The starting design was a 118-residue nanobody, modelled with its three CDR loops and part of its framework against a plasmid stabilization protein from Planctomycetia.

Target: MNGRISKRRAAERDLVDVFHYYLSKKTLKTARGFLTQAEATFERLAKMPSLGTRYHLPGRDDVEVRYMPISRFRMYIVFYRPATDGVEILRVIHGARDIESLAGLHPG

Starting design: QVKLEESGGGLVQAGGSLRLSCAASGRPISDYSIGWFRQTPGKERELVAAIIHGLGITHYADSVKGRFTISRDNAKSTVYLQMNSLKPEDTAVYYCAALDLLTGRAYWGPGTQVTVSS

Predicted starting complex, target first:
Amino acid sequence: MNGRISKRRAAERDLVDVFHYYLSKKTLKTARGFLTQAEATFERLAKMPSLGTRYHLPGRDDVEVRYMPISRFRMYIVFYRPATDGVEILRVIHGARDIESLAGLHPG
Amino acid sequence: QVKLEESGGGLVQAGGSLRLSCAASGRPISDYSIGWFRQTPGKERELVAAIIHGLGITHYADSVKGRFTISRDNAKSTVYLQMNSLKPEDTAVYYCAALDLLTGRAYWGPGTQVTVSS
């Protein structure tokens, strides 16, 4: 029995952005490979929603959020919520790129 | 809210080693990606090493690969930067930062000086 996969608009934009990144920096094959592995990861989570690590939202104990790396593209982290019949994909974020960008955000 | 405090900086001769610590209080460090940055006067901070949330996935700047190792001890709420084979160009103020990847909120420590003499 396959679980359902829903994606928030932000997650869909994240996937498009990563696809274009790999298309510009690597190859079409790598960009397609990313989407294939992302979907495979989402399918695994939909079958086993508790597989990822619990993420603790500040002040929101009533909201269950989890995260897990994308297979073969492990710098990309899926944030998701378990749902009754599957999962809701919230974001797909590069764990190092966003922290690296902080170098330019230090308060003057 | 998480508060970060670095320690372990100091003066060391080239070829030597130091271990920096970034102690966190307030929230578990596994809820954050933790990065070590360094800055020399008149330059922007640069990322040195990062460890991603509770996943144990690490990332390094090319200039420190093979010499520096980032690690995490969740029980002590501490992230370490082991710096080996130090060079004079590693001289900088080292900062730890915590980034909540989902919310985008970032927190910085006050920094610790590392000075590598030839």

Every structure here was computed, so each effect on binding is a prediction rather than a measurement. Numbering is sequential along each chain, not by an antibody scheme.

CDR1 lay beside target H56 and P58, while CDR2 covered target Y67, P69, M75 and I77. In CDR3, D100 hydrogen-bonded to target Y55, and binder L101 and L102 met target F79. Framework residues F37, L47 and W108 rested on the target helix carrying I99 and L102.

## Variant 1: D31E

D31E was predicted to bind more weakly than the starting design. In CDR1, aspartate had hydrogen-bonded to target H56, whereas glutamate only touched it. Since the charge was unchanged, the extra methylene probably misplaced the carboxylate.

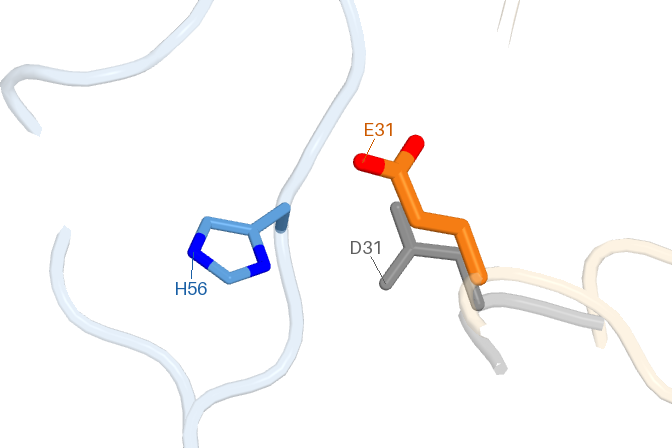
D31E beside target H56, with the old side chain gray, the new one orange and the target blue. In every panel, a dashed line is a polar contact in that particular model; the text counts only contacts that most of the models share.

## Variant 2: I52R+L99P

I52R+L99P was predicted to be strongly deleterious. Binder I52 had contacted target I77 and G95, and binder L99 target D98 and I99, but the variant could not be placed reliably. A crowded arginine in CDR2 or a proline distorting CDR3 might have been responsible.

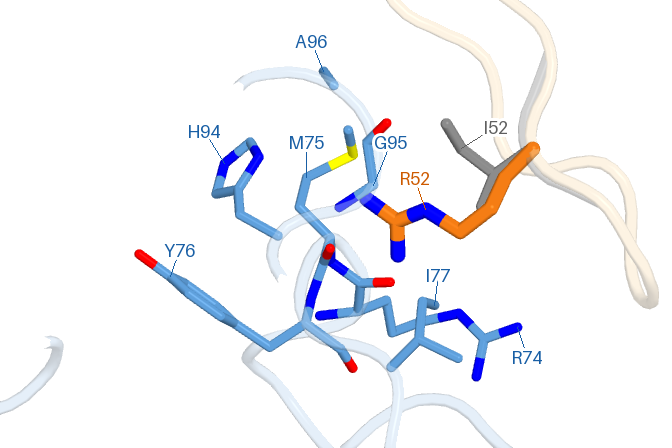
I52R laid onto the earlier design's pose, near target M75, I77 and G95.

## Variant 3: S33V+G54M

S33V+G54M was predicted to be neutral. In CDR1, valine improved a glancing contact with target I99. In CDR2, methionine lay against target Y67, but the backbone hydrogen bonds from binder positions 30 and 54 to that tyrosine disappeared. Gains and losses may have cancelled, and neither edit was kept.

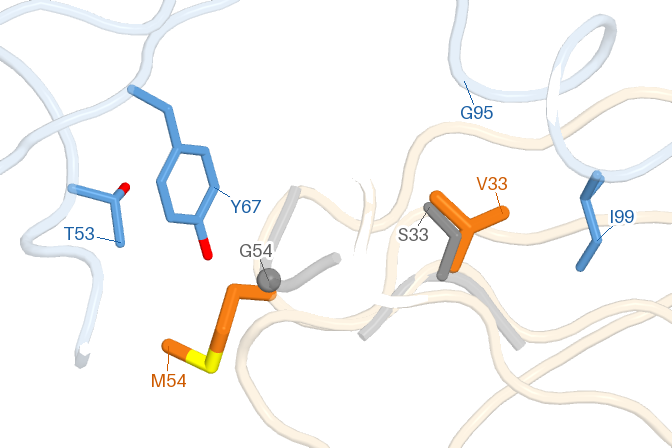
S33V+G54M with target T53, Y67, G95 and I99.

## Variant 4: I34T

I34T left predicted binding about the same and was not retained. Both side chains at this CDR1 position only grazed target I99, which may explain why a smaller, more polar residue was tolerated.

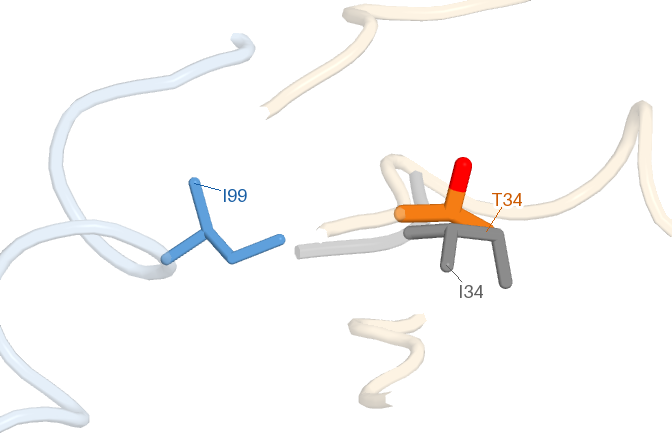
I34T with target I99.

## Variant 5: R27M+G35W

With R27M+G35W, both in CDR1, the nanobody was predicted to bind far more weakly. No dependable arrangement of the complex emerged. Methionine could not replace the side-chain hydrogen bond from R27 to the backbone of target H56, and tryptophan added great bulk near target I99. Either edit could have done the damage.

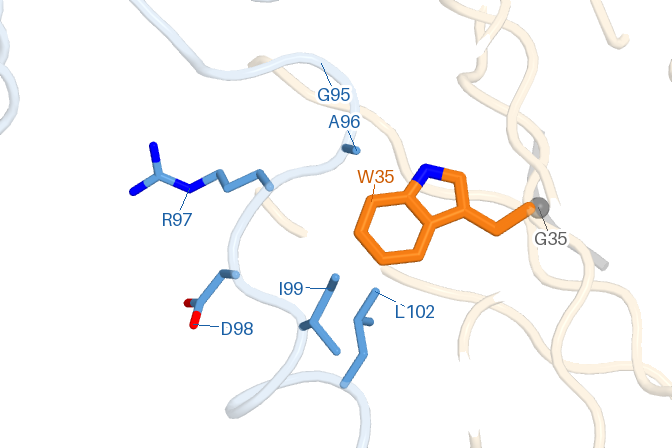
G35W near target G95, D98, I99 and L102.

## Variant 6: A50D+L55K

The CDR2 pair A50D+L55K was predicted to be highly deleterious. Binder A50 had sat at the edge of target I99, and L55 against target Y67, P69 and I77. Charges plausibly suited these largely nonpolar surroundings poorly, although the variant's position was too uncertain to show new contacts.

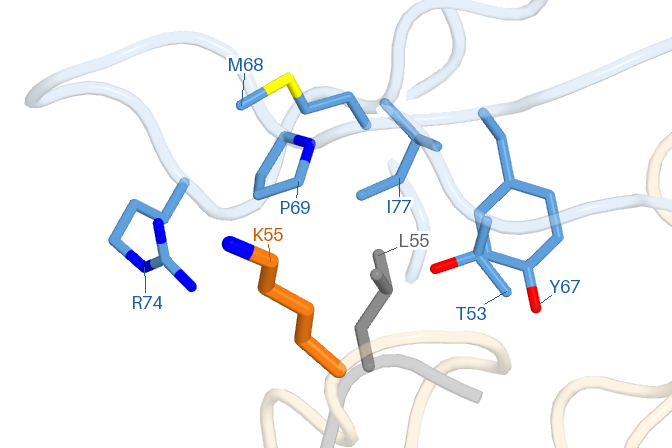
L55K superimposed on the earlier design's pose, near target Y67, P69 and I77.

## Variant 7: L55N

L55N was predicted to bind more weakly than the starting design, still the running best. Asparagine kept the contact with target P69 and hydrogen-bonded to the backbone of target R74, but lost target Y67 and I77. The new bond apparently did not repay the loss of leucine's hydrophobic packing.

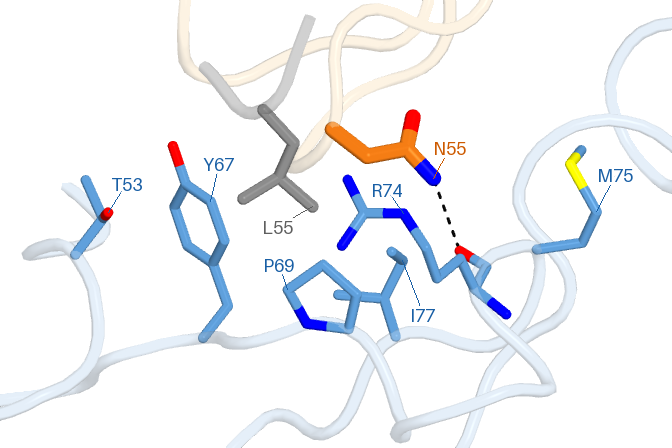
L55N among target Y67, P69, R74 and I77.

## Variant 8: L99R+T103L

The CDR3 pair L99R+T103L was predicted to bind more tightly and became the running best. Arginine preserved leucine's contacts with target D98 and I99, reached target L102, and added a salt bridge to target D98 and a hydrogen bond to target S101. Its long aliphatic stem could pack like leucine while its tip met the acid.

Binder T103 had scarcely reached target Y55, whereas L103 settled against the nonpolar target residues L57 and P58. Both edits made chemical sense, but neither was tested alone, so the credit could not be divided.

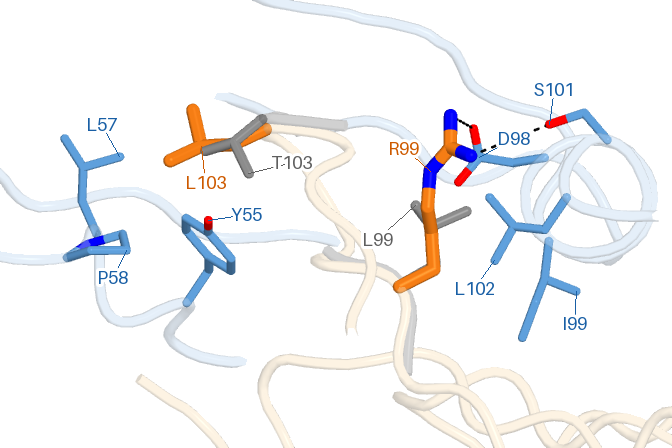
L99R+T103L with target L57, P58, D98, I99 and S101.

## Variant 9: D100T

Against the new running best, D100T was predicted to bind much more weakly. This CDR3 aspartate had both leaned on and hydrogen-bonded to target Y55, which threonine hardly touched. Binder D31 also lost its bonds to target H56, suggesting that D100 helped organize the neighbouring interface.

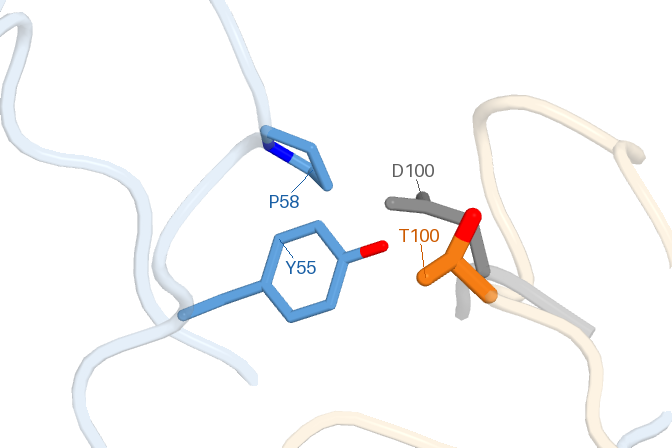
D100T beside target Y55 and P58.

## Variant 10: D100R

D100R was predicted to be deleterious. Arginine kept a hydrogen bond to target Y55, added one to the backbone of target H56 and touched target P58. Yet binder D31 again lost its hold on H56, so the new contacts may have come at the expense of more useful ones.

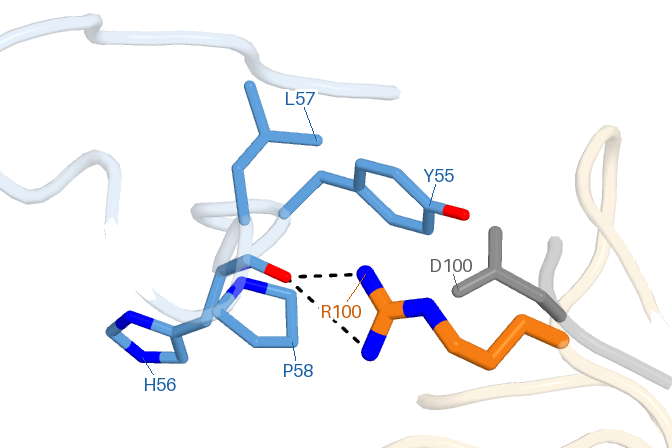
D100R with target Y55, H56, L57 and P58.

## Variant 11: S33D+L103I

A large loss of binding was predicted for S33D+L103I. Binder D33 made no lasting target contact, and I103 kept target P58 but no longer reached target L57. The nanobody shifted, and its F37 left target I99. Either a charge near that hydrophobic residue or the altered branching in CDR3 could have caused the shift.

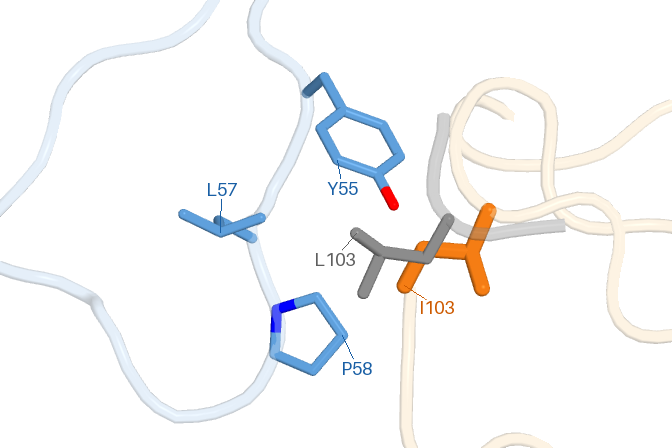
L103I beside target Y55, L57 and P58.

## Variant 12: A97T+L101E

The prediction for A97T+L101E in CDR3 was neutral, and the pair was set aside. Threonine made closer contact with target I99. Glutamate retained contact with target F79 and gained a backbone hydrogen bond to target Y55, but brought its negative charge near target D98. Repulsion may have offset the gains.

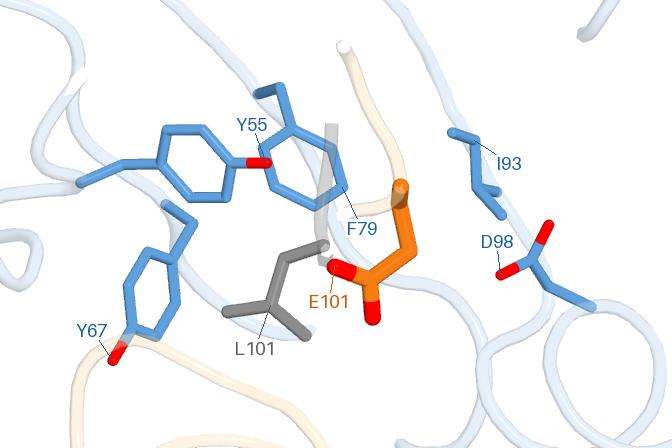
L101E near target Y55, F79 and D98.

## Variant 13: H53N

H53N was predicted to be beneficial and joined L99R+T103L in the running best. This CDR2 residue lost its hydrogen bond to target Y67 but stayed in contact with it. Meanwhile, binder I52 regained target I77, and binder L101 reached target I93 and G95. The direct contact did not explain the gain; the smaller side chain perhaps let its neighbours sit closer.

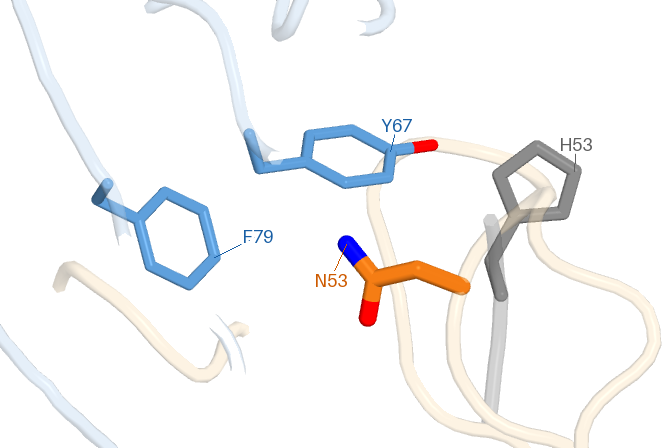
H53N with target Y67 and F79.

## Variant 14: I34M+G54S

I34M+G54S was predicted to bind about as tightly as the running best and was not adopted. Binder M34 remained marginal to target I99, and S54 preserved glycine's backbone hydrogen bond to target Y67, an interaction that needs no side-chain atoms.

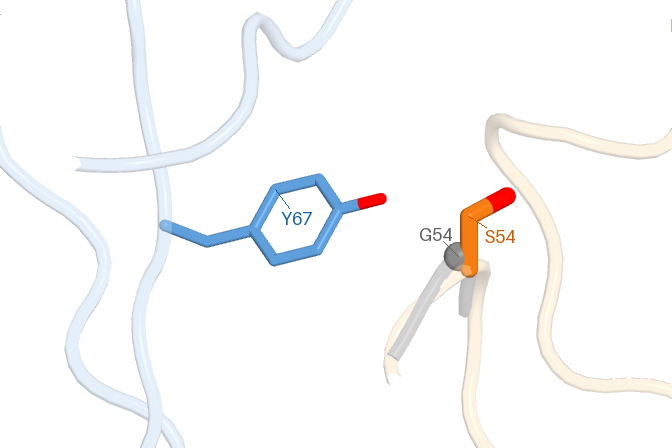
G54S beside target Y67.

## Variant 15: I29L

I29L made no appreciable difference to predicted binding and was dropped. Neither isomer at this CDR1 position held a steady contact with the target, and the contacts that rearranged around target Y67 had little apparent net effect.

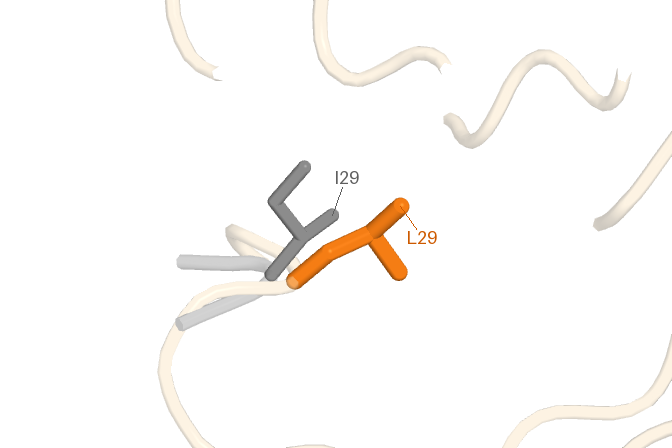
I29L, with no target residue near enough to draw.

## Variant 16: P28T+L55D

P28T+L55D was predicted to bind far more weakly. Binder position 28 only brushed target H56 before and after, but D55 gave up leucine's packing against target Y67, P69 and I77. Together with L55N, this pointed to a need for a hydrophobic side chain there, although removing the CDR1 proline may also have mattered.

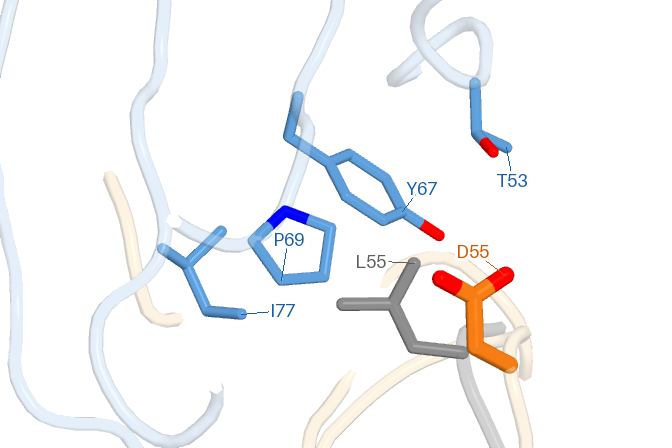
L55D near target T53, Y67, P69 and I77.

## Variant 17: D100E

Weaker binding was predicted for D100E. Glutamate lost the hydrogen bond to target Y55 and only skimmed that residue, while binder D31 lost its bond to the backbone of target H56. Negative charge alone therefore seemed insufficient without aspartate's shorter reach.

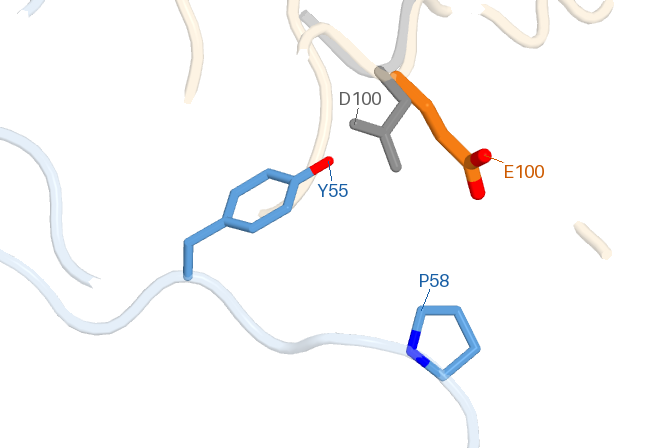
D100E beside target Y55 and P58.

## What the predictions favor

The overall best design carried H53N+L99R+T103L. It was predicted to bind far more tightly than the start, with a confidently modelled interface.

Final design: QVKLEESGGGLVQAGGSLRLSCAASGRPISDYSIGWFRQTPGKERELVAAIINGLGITHYADSVKGRFTISRDNAKSTVYLQMNSLKPEDTAVYYCAARDLLLGRAYWGPGTQVTVSS

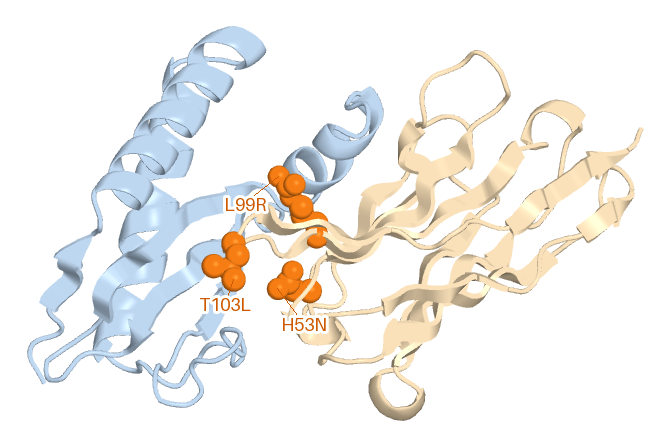
The final complex, with the target pale blue, the binder pale orange and the side chains of H53N+L99R+T103L as orange spheres.

Near target Y55 and H56, the predictions favor short hydrogen-bonding aspartates at binder positions 31 and 100. The nonpolar patches suit leucine at binder position 55, against target Y67, P69 and I77, and at position 103, against target L57 and P58. The latter was favored together with binder R99, which combines packing with a salt bridge to target D98. At binder position 53, asparagine is preferred to histidine. Binder I52, L101 and L102 supply further hydrophobic contact around target I77 and F79, while framework F37 and W108 cover the target helix, though their individual contributions were not isolated.

The predictions argue against replacing either aspartate, even with glutamate, and against polar residues at binder position 55. More tentatively, because each came with a second edit, they disfavor charges at binder positions 33, 50 and 52, tryptophan at 35 and proline at 99.